Designing a minibinder against an archaeal VapC family toxin

The target is a type II toxin-antitoxin system VapC family toxin from Archaea.

Target sequence: MRKNPMRLLDSFAWIEYFMGSERGAKVRDYVEGDNPPYTPSICLTEIKSKYLRERKDPTTRIELITERSFIVPIGKEIALLASDIKQKYKLHTIDAVIYATAQHKKLILVTGDKHFKDLPNVEMI

Starting binder sequence: NEEFERDLRRVAEFIRKTKDYKEIEREIEKLANKYKNSKNLYRIAERLLEAFRRINRKRRRRRRRGLKGSFGGGSFYDQMFEVIMGLKRELRAQ

A model of the two together, with the target as the first chain:
Amino acid sequence: MRKNPMRLLDSFAWIEYFMGSERGAKVRDYVEGDNPPYTPSICLTEIKSKYLRERKDPTTRIELITERSFIVPIGKEIALLASDIKQKYKLHTIDAVIYATAQHKKLILVTGDKHFKDLPNVEMI
Amino acid sequence: NEEFERDLRRVAEFIRKTKDYKEIEREIEKLANKYKNSKNLYRIAERLLEAFRRINRKRRRRRRRGLKGSFGGGSFYDQMFEVIMGLKRELRAQ
Repeated sequence: MRKNPMRLLDSFAWIEYFMGSERGAKVRDYVEGDNPPYTPSICLTEIKSKYLRERKDPTTRIELITERSFIVPIGKEIALLASDIKQKYKLHTIDAVIYATAQHKKLILVTGDKHFKDLPNVEMI
Repeated sequence: NEEFERDLRRVAEFIRKTKDYKEIEREIEKLANKYKNSKNLYRIAERLLEAFRRINRKRRRRRRRGLKGSFGGGSFYDQMFEVIMGLKRELRAQ
């Protein structure tokens, strides 16, 4: 199959989109385009936690994420794959779960986190 | 009012898909006209129109000044989505 793979946006990508940064310009194309991206469910945790630490209301931004993307839960397969990925690429656990989500769903991970820089199927913003 | 809330969601989707800001304004004006005989819903639709004009005026000023990146909090769609969801929550609280 030679289709252009869909995108998975991590917390970094979403935050850049909401900030309206130059790095977020590419993310805007995915979020507002006709082919909705995917979001790992663990990234909802990260984004909401960031808002709560900053004493800000995350409600509308979480609504936008769930309106404009497909949320991918951490199932058994992704959880176990994440262990292999953690060992192979020396990633911290949450990064390993994020990358495992992308690999399991055959998605291109969109991120600005340099921990992913040299991994296959990553689009650095 | 379920119909009005469906119309608000439809407008949000139109804003996402449409890059012609005059067409967006006309779509919001159509919403206000549709509900002109409901004082409460008309007022909410007019507030949406006012928010659109304010956000669009800021966008136009930013472009004239050549400012790099987005001005003050995200894309036009992100900003309008926040307004629309806020108005929807206010309606539900009534």

All structures and outcomes here come from computational predictions of the interface, not from measurements.

1. The first trial makes the replacement R16Y in the binder's helix 1. R16 hydrogen-bonds to the backbone of target E32 and G33, forms a salt bridge with D34, and lies against E32 and the similarly charged R68. Predicted binding is greatly reduced, so the starting design remains the parent sequence. The variant cannot be placed reliably on the target. Tyrosine probably cannot stand in for arginine's positive charge and hydrogen bond donors.

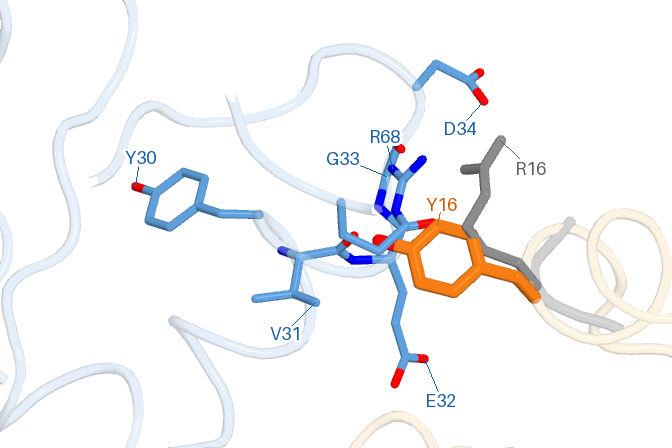
Binder R16Y laid onto the parent's pose, with the old side chain gray, the new one orange, and target residues including E32, G33, D34 and R68 blue. In every panel, a dashed line is a polar contact in that particular model; the discussion ignores those that don't recur across predictions.

2. F81T changes a binder residue in helix 4 whose ring rests against target T60, E63, L64 and E67. Computed binding goes down sharply, and F81 stays. Again no dependable bound arrangement emerges. A small, polar threonine probably leaves this surface uncovered, and it is also less comfortable in a helix.

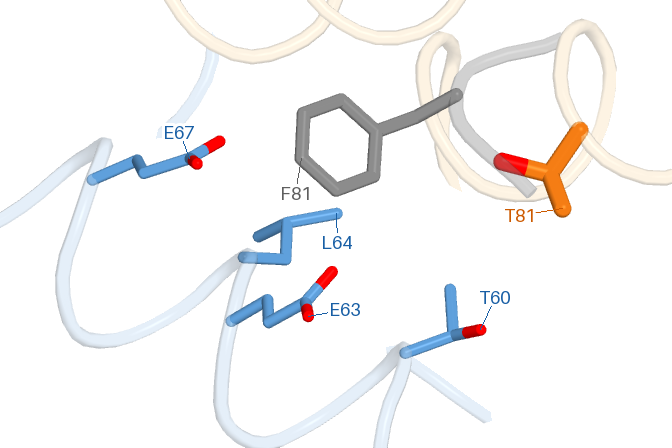
Binder F81T beside target T60, E63, L64 and E67.

3. D78Q replaces a binder aspartate in helix 4 that touches target Y17, F18 and L64 and forms a salt bridge with R61. The variant is predicted to bind much more tightly and becomes the parent sequence. Q78 still meets Y17, F18 and L64, while binder E82 takes over the bridge to R61 and binder S75 loses its hydrogen bond to Y17. A neutral amide is likely easier to bury against this largely nonpolar patch than a carboxylate.

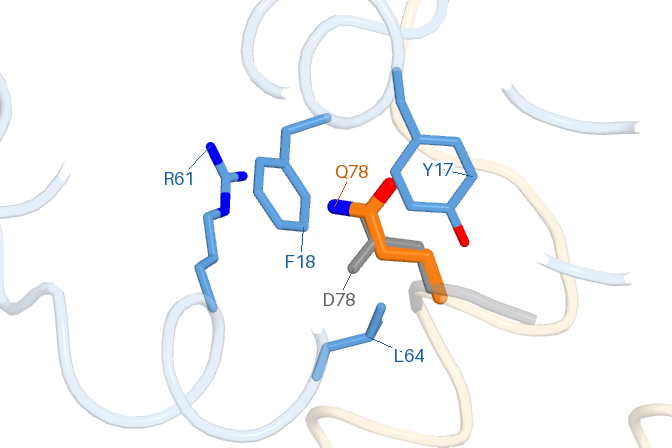
Binder D78Q with target Y17, F18, R61 and L64.

4. This trial combines R16Y, Y77F and E82P. Binder R16 engages target E32, G33, D34 and R68; in helix 4, Y77 meets target E32 and R68, and E82 meets target T60 and R61. Predicted binding falls steeply, and all three are discarded. Y16 only grazes E32 and R68, F77 adds contact with target L64, and P82 loses the salt bridge. R16Y was damaging alone, and proline may also distort the helix.

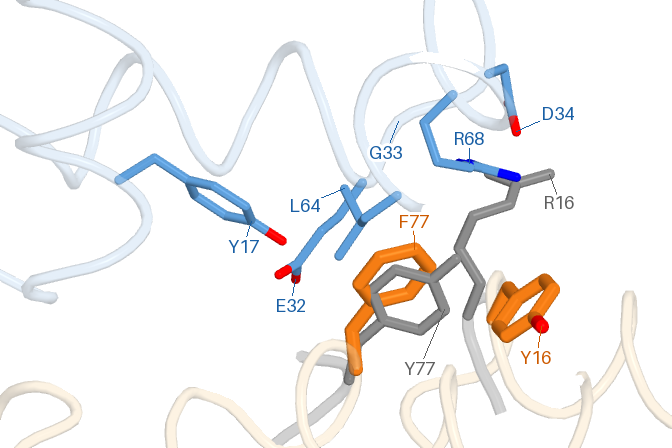
Binder Y77F and R16Y near target E32, G33, D34, L64 and R68.

5. R9P in helix 1 comes with the loop replacements S70L and F71I. Binder R9 pairs with target E67, S70 brushes target G20, and F71 lies against target S21 and E22. Predicted binding is essentially unchanged, so the parent sequence stands. P9 has no lasting contact, while L70 and I71 make backbone hydrogen bonds to target S21 and G20 respectively, and L70 touches target A25. Either the lost salt bridge matters little or the loop compensates.

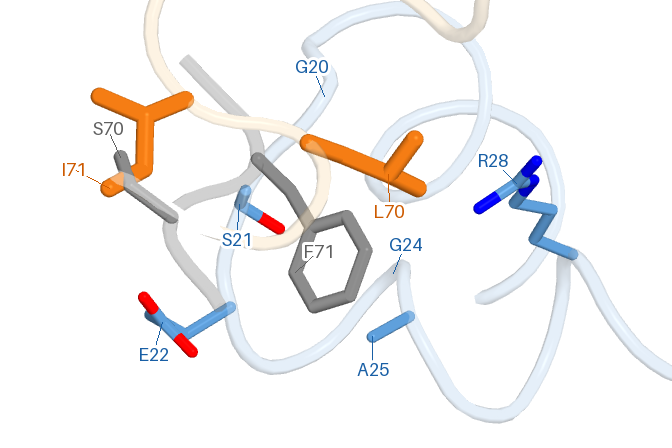
Binder S70L and F71I near target G20, S21, E22 and A25, with the old binder laid onto the new pose.

6. E82A, G86K and R89H all lie in helix 4. Binder E82 contacts target T60 and R61, G86 has no stable partner, and R89 hydrogen-bonds to T60 and pairs with target E63. Computed binding goes up, and this variant becomes the parent sequence. A82 just reaches T60, K86 rests against it, and H89 hydrogen-bonds to E63. Binder Q78 gains a hydrogen bond to the backbone of target F18, binder M85 shifts from T60 to E63, and binder F81 leaves T60. The helix may sit more favorably, but no single replacement can be credited.

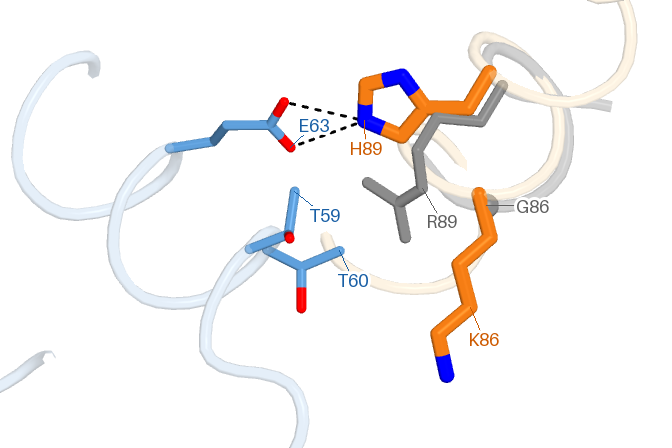
Binder R89H and G86K with target T59, T60 and E63.

7. G73S adds a side chain to a binder loop residue in faint contact with target F18. Computed binding stays about level, and G73 is retained. S73 makes no persistent contact, suggesting that this position contributes little.

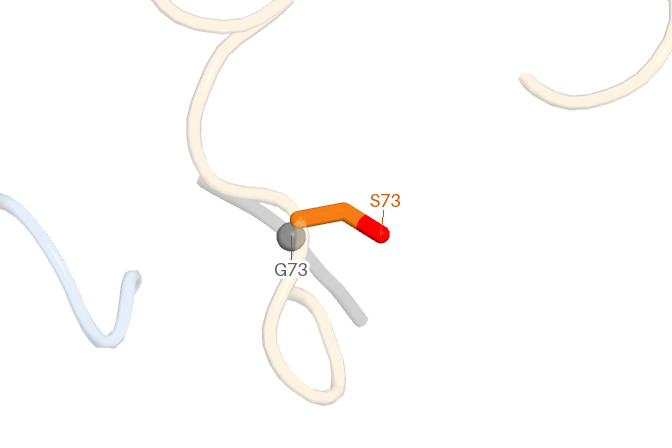
Binder G73S, with no target residue near enough to draw.

8. K68S shortens a binder loop residue that has no regular contact with the target. The variant is predicted to bind about as well as the parent sequence and is not adopted. Serine finds no partner either, which probably explains the result.

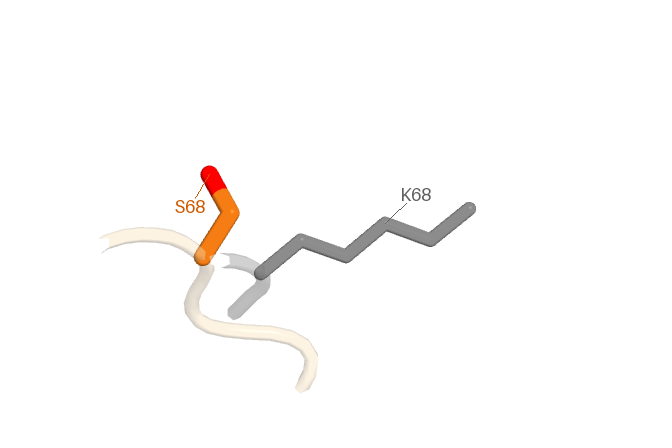
Binder K68S, with no target residue within drawing range.

9. M85L replaces the binder methionine in helix 4 that lies against target E63. Predicted binding is reduced, so M85 stays. L85 touches both target T60 and E63, but binder H89 loses its hydrogen bond to E63. Binder Q78 also leaves target L64 and moves its hydrogen bond from the backbone of target F18 to that of Y17. Branched leucine may disturb a fit that flexible methionine allows.

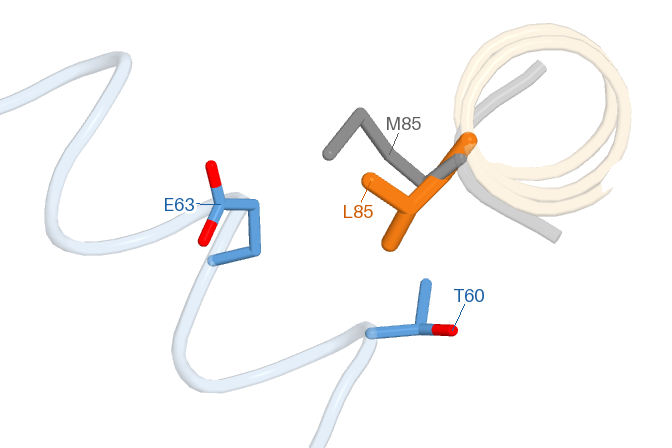
Binder M85L beside target T60 and E63.

10. R16T, Q78L and H89Q are made together. Binder R16 engages target E32 through D34 and R68, Q78 meets target Y17, F18 and L64, and H89 bonds to target E63. The variant is predicted to bind more weakly and is set aside. T16 keeps only R68, L78 keeps only F18, and Q89 skims target T59. The lost polar contacts probably outweigh the gains, which include a salt bridge from binder K17 to D34.

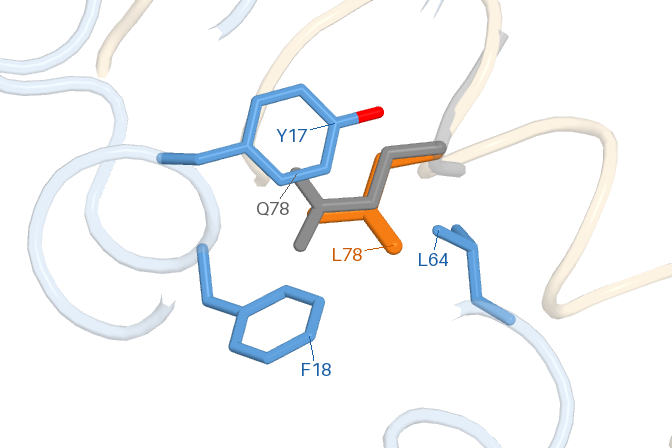
Binder Q78L with target Y17, F18 and L64.

11. M85L is joined by H89R and Q94L. Binder M85 and H89 both contact target E63, while the terminal Q94 has no consistent partner. Computed binding goes down, leaving the parent sequence in place. L85 and Q78 behave as in trial 9, R89 only brushes target T59, and L94 stays free. M85L may account for the decline, so the effect of the others is uncertain.

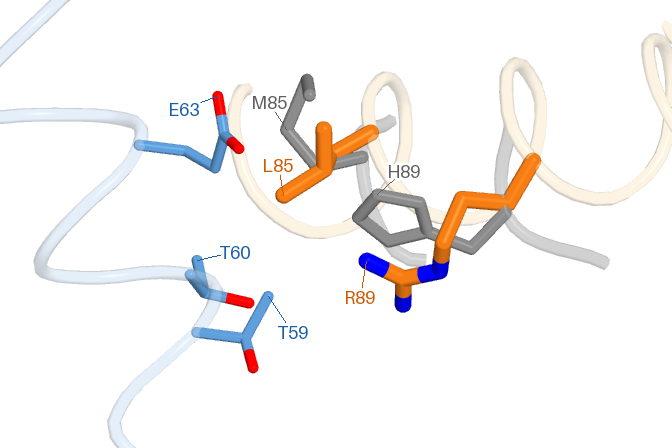
Binder M85L and H89R near target T59, T60 and E63.

12. This trial makes R9L, G69M and H89Y. Binder R9 pairs with target E67, loop residue G69 grazes target R28, and H89 bonds to target E63. Predicted binding is greatly reduced, and none is kept. L9 loses the salt bridge, M69 lightly touches target G20 through E22, and Y89 meets target T59 and E63 while retaining the hydrogen bond. Target L64 trades binder Q78 for Y77. These contacts do not readily explain so large a drop.

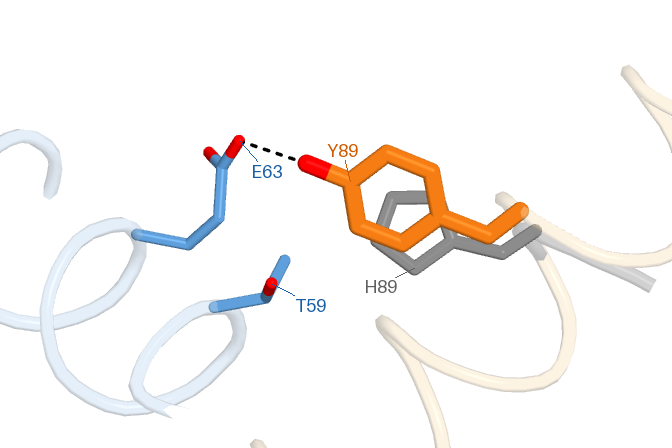
Binder H89Y beside target T59 and E63.

13. Next come S70N, F81M and A82H. Binder S70 now hydrogen-bonds to target R28, F81 covers target E63, L64 and E67, and A82 just reaches target T60. Computed binding drops steeply, and the parent sequence is kept. The variant has no reliable placement. Given trial 2, loss of the F81 ring is a plausible cause, though it is not isolated here.

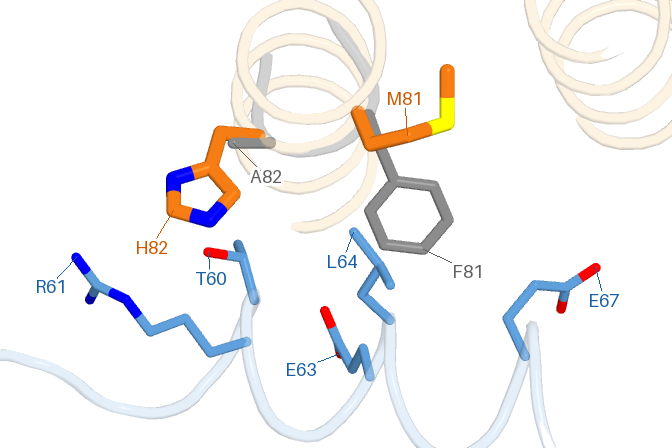
Binder A82H and F81M laid onto the parent's pose, with target T60, R61, E63, L64 and E67.

14. A82E returns glutamate to a binder position where alanine scarcely meets target T60. Predicted binding is about the same, and A82 stays. E82 hydrogen-bonds to T60 and regains the salt bridge with target R61, while binder Q78 loses its bond to the backbone of target F18. These changes may cancel, suggesting that the gain in trial 6 owes more to G86K, R89H or both.

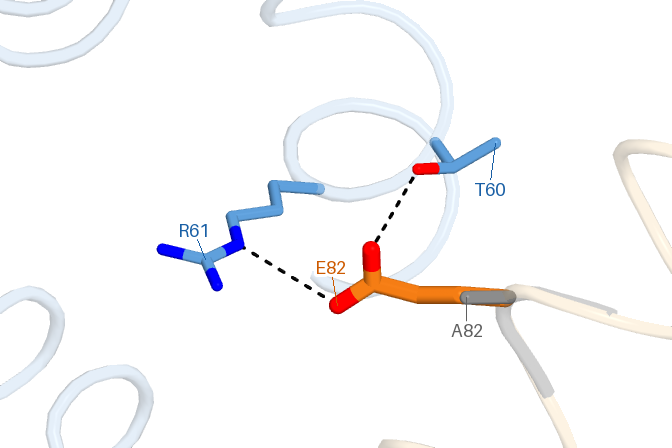
Binder A82E with target T60 and R61.

15. R16K keeps the charge of the binder arginine that bonds to the backbone of target E32 and G33 and pairs with D34. The variant is predicted to bind far more weakly, so R16 remains. K16 still lies against target E32 and R68 and bonds to G33, but loses the E32 hydrogen bond and the D34 salt bridge. Binder Q78 also leaves target L64. Charge alone appears insufficient: arginine's broad guanidinium group can reach several acceptors at once.

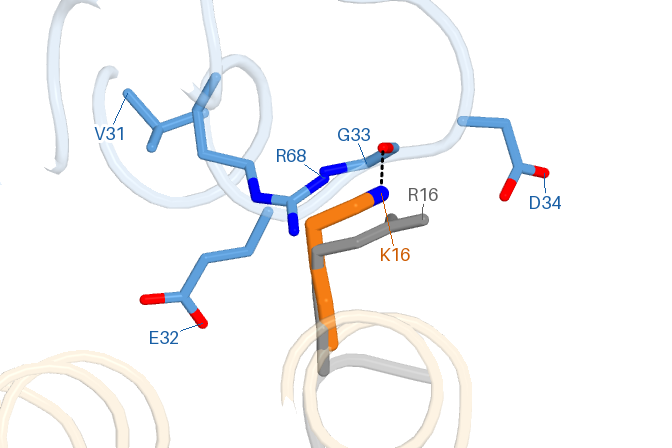
Binder R16K near target E32, G33, D34 and R68.

16. E13H, R16W and A82N are combined. Binder E13, in helix 1, sits near the similarly charged target E67, R16 holds target E32 through D34, and A82 grazes target T60. Computed binding goes down greatly, and the variant is dropped. H13 has no lasting contact, N82 hardly reaches T60, and W16 rests against target E32 and R68 without arginine's polar bonds. Their loss probably contributes, as with the other replacements of R16.

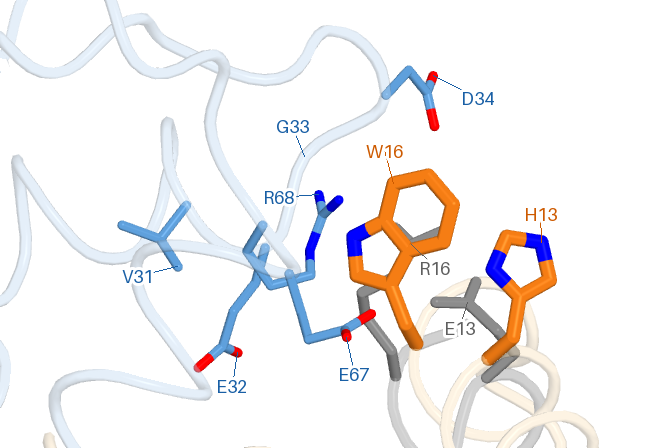
Binder R16W and E13H with target E32, G33, D34, E67 and R68.

The best design overall comes from trial 6. It carries D78Q, E82A, G86K and R89H and is predicted to bind much more tightly than the start, with a confidently modelled interface.

Final binder sequence: NEEFERDLRRVAEFIRKTKDYKEIEREIEKLANKYKNSKNLYRIAERLLEAFRRINRKRRRRRRRGLKGSFGGGSFYQQMFAVIMKLKHELRAQ

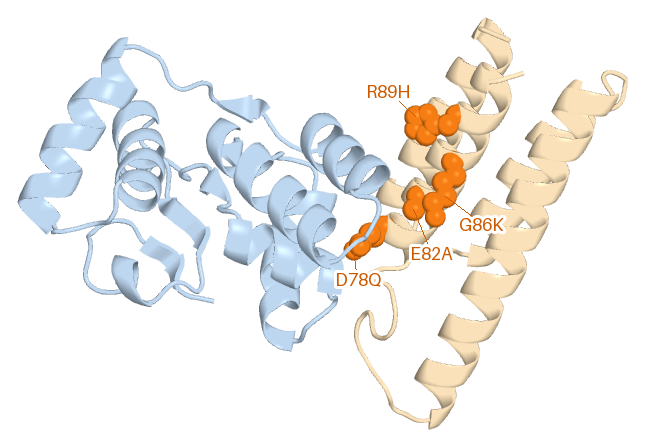
The final complex, with the target pale blue, the binder pale orange, and side chains that differ from the start shown as orange spheres.

The predictions favor an interface carried by binder positions 16, 78 and 81. Position 16 calls for arginine, reaching target D34 and the backbone of E32 and G33. At 78, neutral glutamine is preferred to aspartate against target Y17, F18 and L64. At 81, they favor phenylalanine's ring across target E63, L64 and E67.

Further along binder helix 4, the predictions prefer methionine to leucine at 85 and support K86 and H89 together, facing target T60 and E63. Binder position 82 accepts alanine or glutamate, and loop positions 68 and 73 tolerate serine. They argue against replacing R16, even with lysine, removing the ring at 81, or placing a negative charge at 78.